# Refining an antibody Fv against a Pannonibacter DUF2249 protein

The target is a DUF2249 domain-containing protein from Pannonibacter, or possibly one domain of it. All structures and effects on binding described here are computational predictions, not experimental measurements.

Target sequence: MTVPQFETIPAIDVCGLPCVIRRALVCETFDALQPGGFFDLVNDRDPSPLKAQFAQRSVAGFTWDILESGPQIWRVRIGRP

Starting Fv: VH: QVQLQESGPGLVKPSETLSLTCTVSGFSLIGQFLHWVRQAPGKGLEWLGVIISNIYRKYNTPFTSRLTISVDTSKNQFSLKLSSVTAADTAVYYCARLDSVNPDHWGQGTLVTVSS VL: EIVLTQSPDFQSVTPKEKVTITCRASQSVRNRLHWYQQKPDQSPKLLIKHATELESGIPSRFSGSGSGTDFTLTINSLEAEDAATYYCQQDYTSQYTFGQGTKLEIK

Numbering is sequential along each chain. Binder residues are marked VH or VL, and unmarked residues belong to the target.

In the starting model, VH Ile52, Ile55 and Tyr56 of CDR-H2 cover a hydrophobic target patch around Leu17, Ile21 and Leu25. CDR-H1 lies alongside, while CDR-H3 reaches the strand bearing Ala11 and Asp13. VL Arg32 forms a salt bridge with Asp13. Each design is built on the best one so far, called the baseline, and compared with it.

Design 1. VH p.Ile30Lys + p.Ser53His + p.Tyr56Asp + p.Asn102His replaces residues that, respectively, pack against Glu28 and Ala32, hydrogen-bond to Glu28, cover Leu17 and Ile21, and bond to the Ala11 backbone. The calculation strongly disfavors the set. No reliable pose emerges, though a carboxylate facing the hydrophobic patch is one plausible cost.

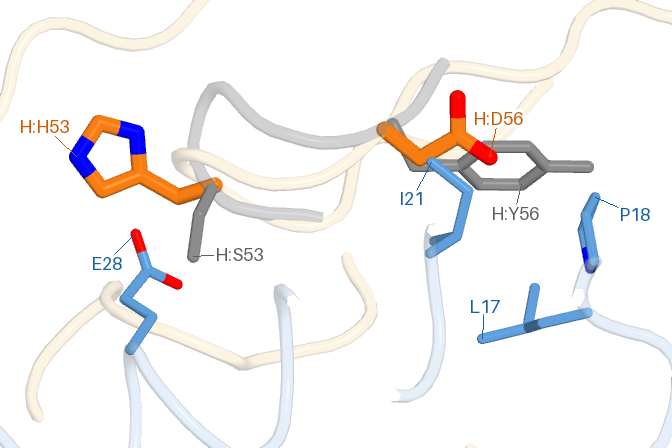
VH p.Tyr56Asp + p.Ser53His overlaid on the baseline pose, with old side chains gray, new ones orange, and target Leu17, Pro18, Ile21 and Glu28 blue. These views use one predicted model apiece and draw its polar contacts as dashes; the text counts only contacts that most of the models share.

Design 2. In VH p.Gly26Asn + p.Ile30Asn + p.Gly31Tyr + p.Ser53Asp, two partners of Glu28 change again. So do VH Gly26, which has no stable contact, and VH Gly31, which grazes Ile12 and the target helix. The predicted effect is strongly negative. The pose is uncertain, but the new aspartate might repel Glu28.

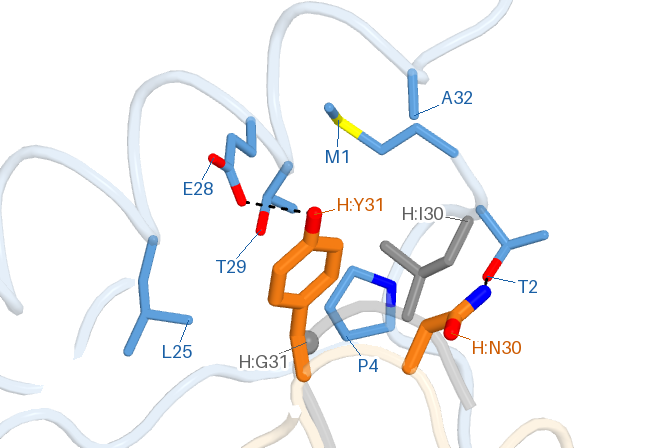
VH p.Gly31Tyr + p.Ile30Asn with target residues including Leu25, Glu28, Thr29 and Ala32.

Design 3. VH p.Arg97Lys + VL p.Arg32Tyr replaces two arginines: the first skims Glu7, and the second pairs with Asp13 and rests against Cys15. This design underperforms in silico and cannot be placed reliably. Tyrosine cannot form a salt bridge, which may contribute.

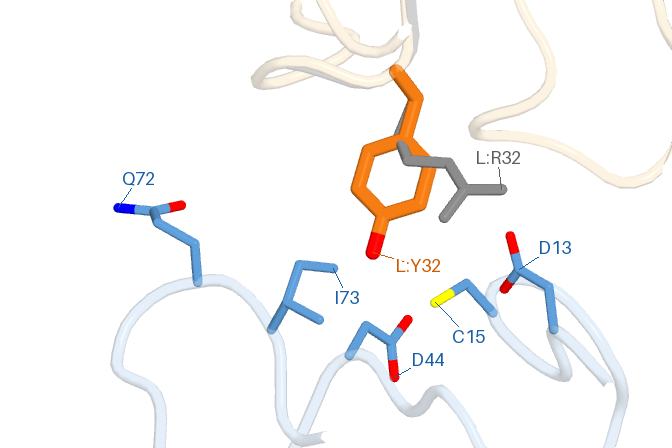
VL p.Arg32Tyr overlaid on the baseline pose, with target Asp13, Cys15, Asp44, Gln72 and Ile73.

Design 4. VH p.Ser100Thr + VL p.Asp91Ser alters two neighbors of Asp13, a serine that hydrogen-bonds to it and an aspartate of like charge. The pair is predicted to strengthen binding and becomes the baseline. VH Thr100 only brushes Asp13, VL Ser91 has no stable contact, and VH Phe33 leaves Leu25. Relief of charge repulsion is therefore a likelier explanation than added contact.

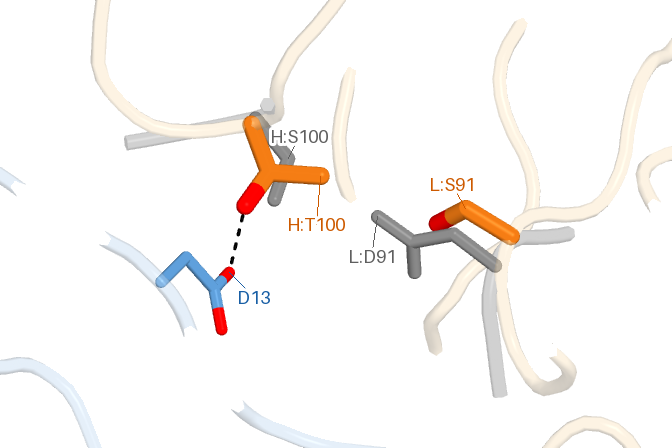
VH p.Ser100Thr + VL p.Asp91Ser with target Asp13.

Design 5. VH p.Ile30Leu + p.Ile52Pro + p.Tyr56Phe + VL p.Ser94Gly changes one residue lying against Glu28 and Ala32 and three that meet Leu17, the last only faintly. Binding is predicted to weaken sharply. With no dependable pose the cause is unclear, although proline may distort CDR-H2.

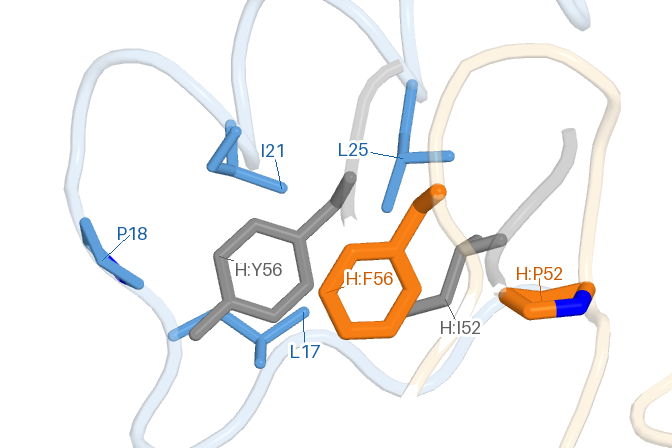
VH p.Tyr56Phe + p.Ile52Pro with target Leu17, Pro18, Ile21 and Leu25.

Design 6. VH p.Tyr56Arg + p.Asn102Ser replaces the ring covering Leu17, Pro18 and Ile21 and an asparagine now just grazing Ile9 and Ala11. The result is heavily disfavored by the calculation. Its placement is uncertain, but a charged group probably suits that nonpolar surface less well than a ring.

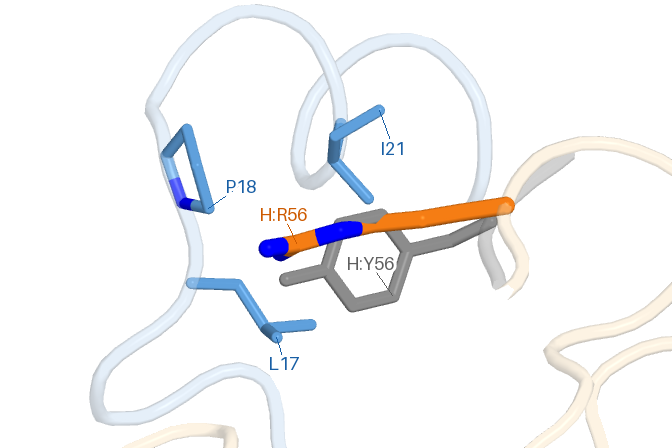
VH p.Tyr56Arg with target Leu17, Pro18 and Ile21.

Design 7. VH p.Thr100Ser + p.Asn102Gln changes residues in light contact with Asp13 and with Ile9 and Ala11, respectively. Predicted binding is essentially unchanged, so the baseline stays. VH Ser100 bonds to Asp13, VH Gln102 bonds to the Ala11 backbone, and VH Phe33 regains Leu25. The new hydrogen bonds may merely repay the cost of displacing water.

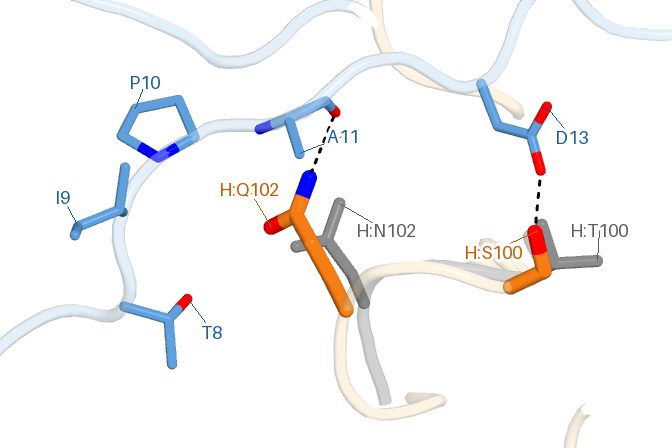
VH p.Asn102Gln + p.Thr100Ser with target Thr8 to Ala11 and Asp13.

Design 8. VH p.Ile30Gly + p.Asn102Gln removes the side chain resting on Glu28 and Ala32 and lengthens the one near Ile9 and Ala11. The predicted effect is negative. VH Gly30 scarcely reaches Glu28, and VH Gln102 skims Ile9 to Ala11. Since design 7 tolerates the glutamine, lost isoleucine packing is the likelier cause.

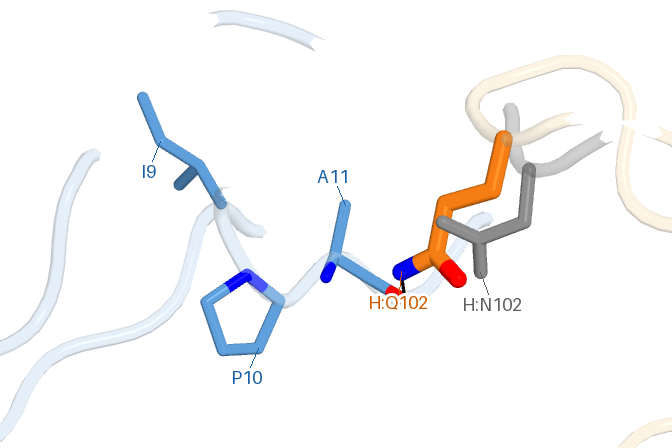
VH p.Asn102Gln with target Ile9, Pro10 and Ala11.

Design 9. VH p.Ile30Gly + p.Asn102Gly strips the side chains from the same two sites, one against the target helix and one beside Ala11. This is predicted to diminish binding. Neither glycine holds a contact, so lost packing and extra loop flexibility may both contribute.

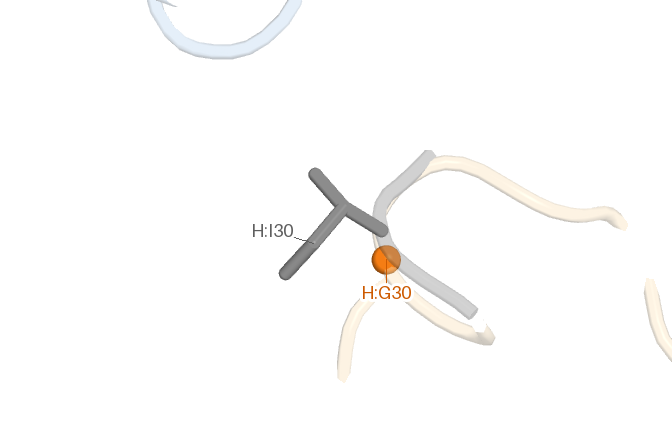
VH p.Ile30Gly, with the baseline overlaid on the new pose and no target residue near enough to draw.

Design 10. VH p.Ile30Asn + p.Ser53Val exchanges the isoleucine packed against Glu28 and the serine hydrogen-bonded to it. The calculation disfavors the pair. Neither new residue engages the target, and VH Ile52 loses Leu17 while VH Phe33 gains Leu25. A looser hold on the helix is a reasonable explanation, as valine has no hydroxyl to offer Glu28.

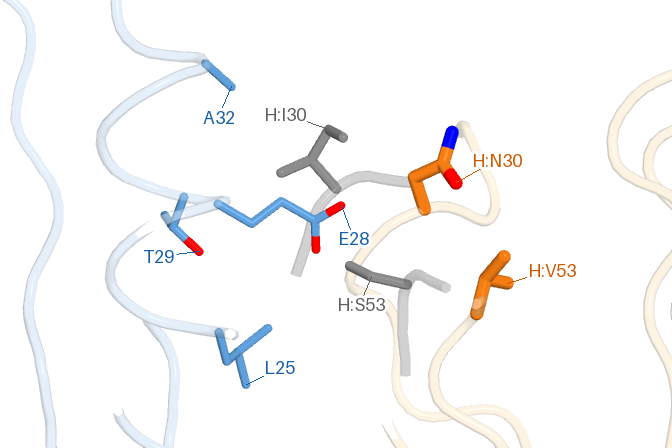
VH p.Ile30Asn + p.Ser53Val with target Leu25, Glu28, Thr29 and Ala32.

Design 11. VH p.Ile30Pro + p.Ile52Leu + p.Ile55Val + VL p.Tyr92Arg replaces three isoleucines spread over Leu17 and the target helix, plus a tyrosine grazing Gly16. It underperforms by a wide margin in silico. No trustworthy pose is available, but reshaping several packed side chains at once could spoil the fit.

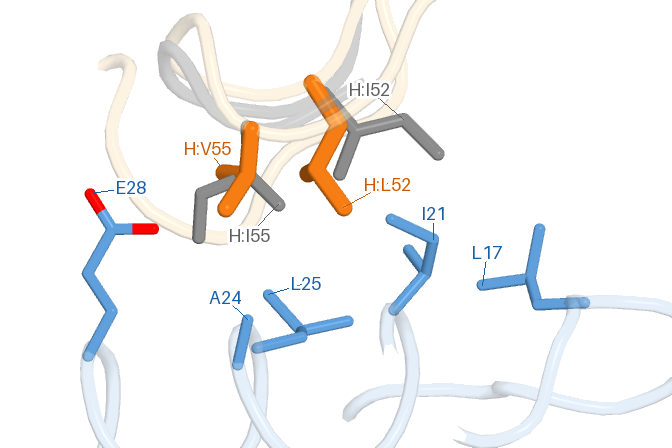
VH p.Ile55Val + p.Ile52Leu with target Leu17, Ile21, Ala24, Leu25 and Glu28.

Design 12. VH p.Gly31Leu + p.Phe33Asn changes a glycine that brushes Ile12, Glu28 and Thr29 and a ring resting on Leu17. The pair is predicted to boost binding greatly and becomes the baseline. The pose shifts: VH Leu31 packs against Pro10 and bonds backbone to backbone with Ala11, while VH Asn33 lies against Asp13 and bonds to its backbone. VH Ile52 trades Leu17 for Ile12, VH Ser53 switches from Glu28 to Thr29, VH Tyr56 gains Leu25, and VH Ile30 leaves Glu28. Engaging the strand backbone probably helps, though neither mutation is tested alone.

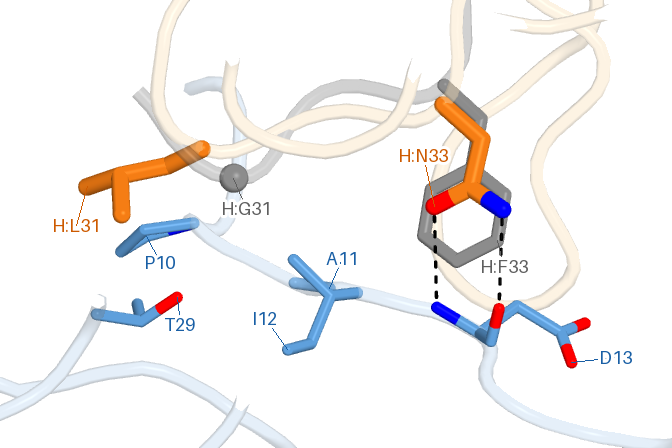
VH p.Gly31Leu + p.Phe33Asn, with the earlier binder overlaid on the new pose beside target Pro10 to Asp13 and Thr29.

Design 13. VH p.Ile30Arg + VL p.Tyr92Lys replaces an isoleucine now without stable contact and a tyrosine skimming Cys15, Gly16 and Asp44. The calculation strongly disfavors it. VH Arg30 forms a salt bridge with Glu28, and VL Lys92 only grazes Gly16. The pose moves, taking VH Leu31 from Pro10 and Ala11 to Glu28 and Thr29, so the loss may reflect CDR-H1 being drawn away from the strand.

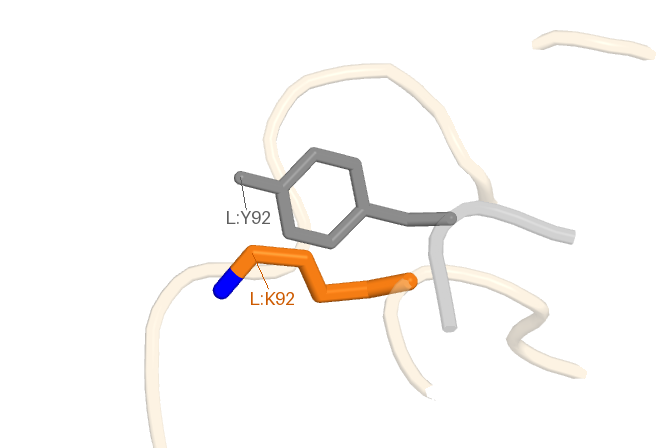
VL p.Tyr92Lys, with no target residue near enough to draw.

Design 14. VH p.Arg57Thr + VL p.Glu53Thr swaps two charged residues that have no lasting target contact. The predicted effect is neutral, and the baseline stays. Neither threonine engages the target either, which probably explains the indifference.

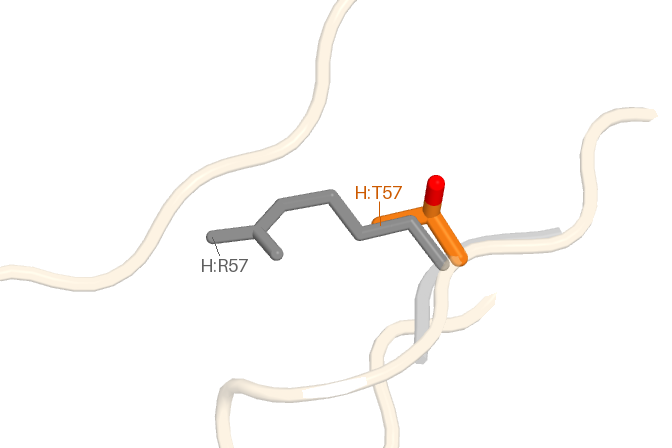
VH p.Arg57Thr, with no target residue within drawing range.

Design 15. VH p.Ile30Arg + VL p.Asn31Thr changes the unengaged isoleucine and an asparagine packed against Gln72. Binding is predicted to weaken greatly. VH Arg30 again pairs with Glu28, VL Thr31 hardly reaches Gln72, and VL Ser94 loses Leu17. The salt bridge apparently fails to offset the reduced VL packing.

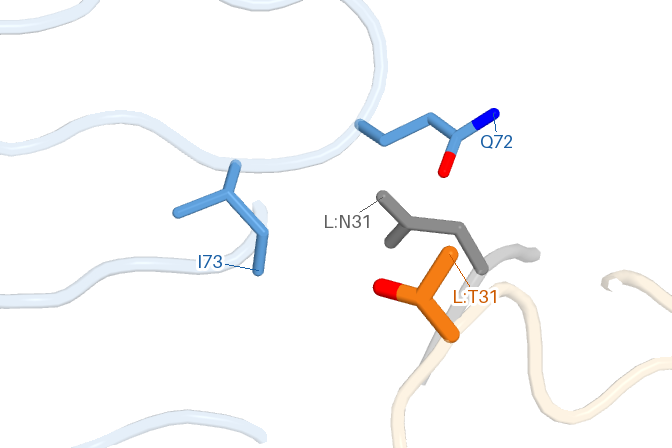
VL p.Asn31Thr with target Gln72 and Ile73.

Design 16. In VH p.Phe27Trp + p.Thr100Val + VL p.Arg30Pro + p.Ser91Gly, the original residues respectively rest on Thr8, rest on Val42, bond to the Asp44 and Gln72 backbones, and brush Cys15. The predicted effect is strongly negative. VH Trp27 adds Pro10 and VH Val100 keeps Val42, but VL Pro30 merely grazes Gln72, VL Gly91 is unengaged, and VL Ser94 loses Leu17. Proline's inability to donate hydrogen bonds is a likely factor.

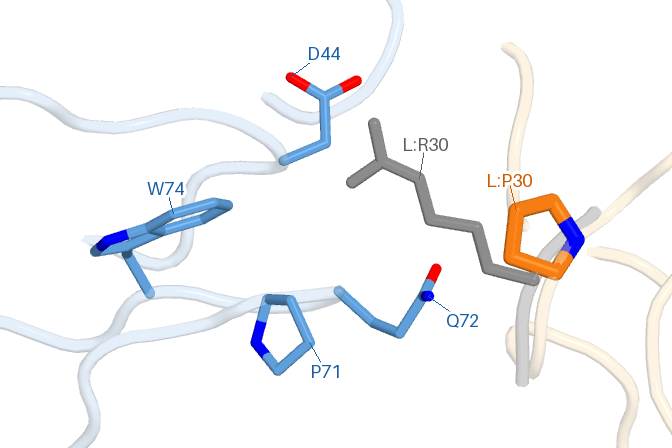
VL p.Arg30Pro with target Asp44, Pro71, Gln72 and Trp74.

Design 17. VH p.Ile30Arg + p.Gln32His + p.Arg57Thr + VL p.Asn31Thr changes two unengaged residues, a glutamine skimming Thr8 to Ile12, and the asparagine against Gln72. The combination outperforms the baseline in silico and replaces it. VH His32 packs against Pro10 and takes over the Ala11 backbone bond from VH Leu31, which gains Phe39. VH Arg30 and Thr57 hold no contact, VL Thr31 grazes Gln72, and VL Arg30 loses its bond to Asp44. Only VH His32 and Thr57 distinguish this from design 15, and the latter appears harmless in design 14, so the histidine's fit along the strand is the likeliest reason.

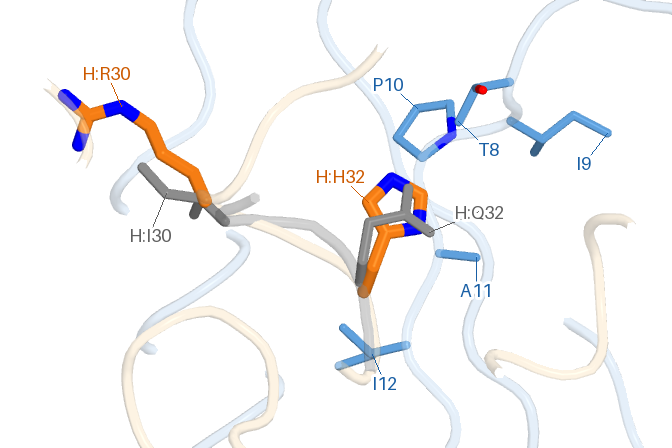
VH p.Gln32His + p.Ile30Arg with target Thr8 to Ile12.

Design 18. VH p.Asn33Tyr + p.Asn102Phe replaces two asparagines, one packed against Asp13 and bonded to its backbone, the other packed against Thr8 and Ile9 and bonded to the Ile9 backbone. The pair is predicted to diminish binding markedly. VH Tyr33 keeps the Asp13 bond and reaches Leu17, while VH Phe102 meets Glu7, Ile9 and Pro10 without a hydrogen bond. In a shifted pose, VH Arg30 pairs with Glu28, VH Phe27 loses Thr8, and VH Leu31 loses Pro10 and Phe39. The larger rings may pry CDR-H1 out of place.

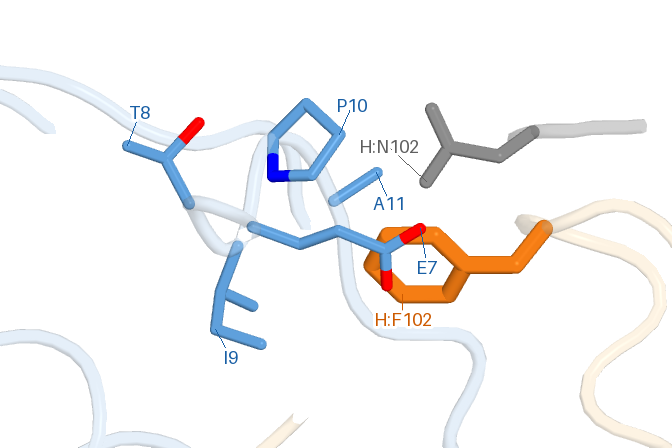
VH p.Asn102Phe with target Glu7 to Ala11.

The best design overall is design 17, which is strongly favored over the start by the calculation and has a confidently modelled interface. It carries VH p.Ile30Arg + p.Gly31Leu + p.Gln32His + p.Phe33Asn + p.Arg57Thr + p.Ser100Thr and VL p.Asn31Thr + p.Asp91Ser.

Final Fv: VH: QVQLQESGPGLVKPSETLSLTCTVSGFSLRLHNLHWVRQAPGKGLEWLGVIISNIYTKYNTPFTSRLTISVDTSKNQFSLKLSSVTAADTAVYYCARLDTVNPDHWGQGTLVTVSS VL: EIVLTQSPDFQSVTPKEKVTITCRASQSVRTRLHWYQQKPDQSPKLLIKHATELESGIPSRFSGSGSGTDFTLTINSLEAEDAATYYCQQSYTSQYTFGQGTKLEIK

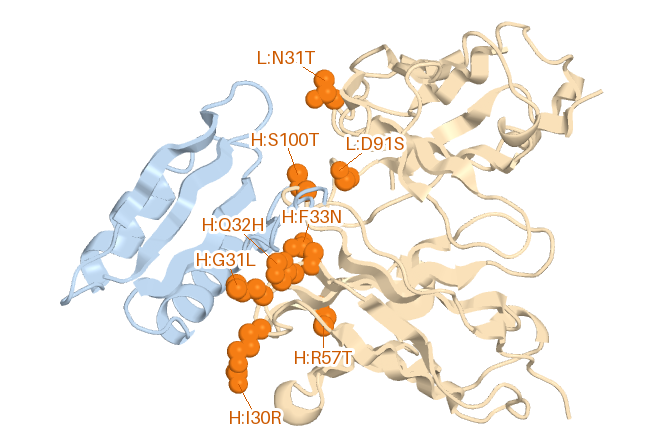
The whole final complex, with the target pale blue, the binder pale orange, and side chains that differ from the start as orange spheres.

The predictions favor a binder that follows the target from Thr8 to Asp13, combining backbone hydrogen bonds with close packing. CDR-H1 supplies a ring at VH 27, an aliphatic side chain at VH 31, histidine at VH 32 and a small amide at VH 33. CDR-H3 adds hydrogen bonds from VH Arg97, Thr100 and Asn102, with nonpolar packing from VH Val101. On the helix side, the models favor hydrophobic VH Ile52, Ile55 and Tyr56 around Leu25 and a hydroxyl at VH 53 for Thr29. They also favor keeping VL Arg32 for Asp13, VL Arg30 for the Pro71 and Gln72 loop, and a neutral residue at VL 91.

Because the mutations come in groups, the warnings are inferences. The calculations argue against negative charge beside Asp13, charge at VH 56, paired bulky rings at VH 33 and 102, and proline at contact positions. A salt bridge from VH Arg30 to Glu28 appears only in strongly disfavored designs, so the predictions favor preserving the fit along the strand over gaining that contact.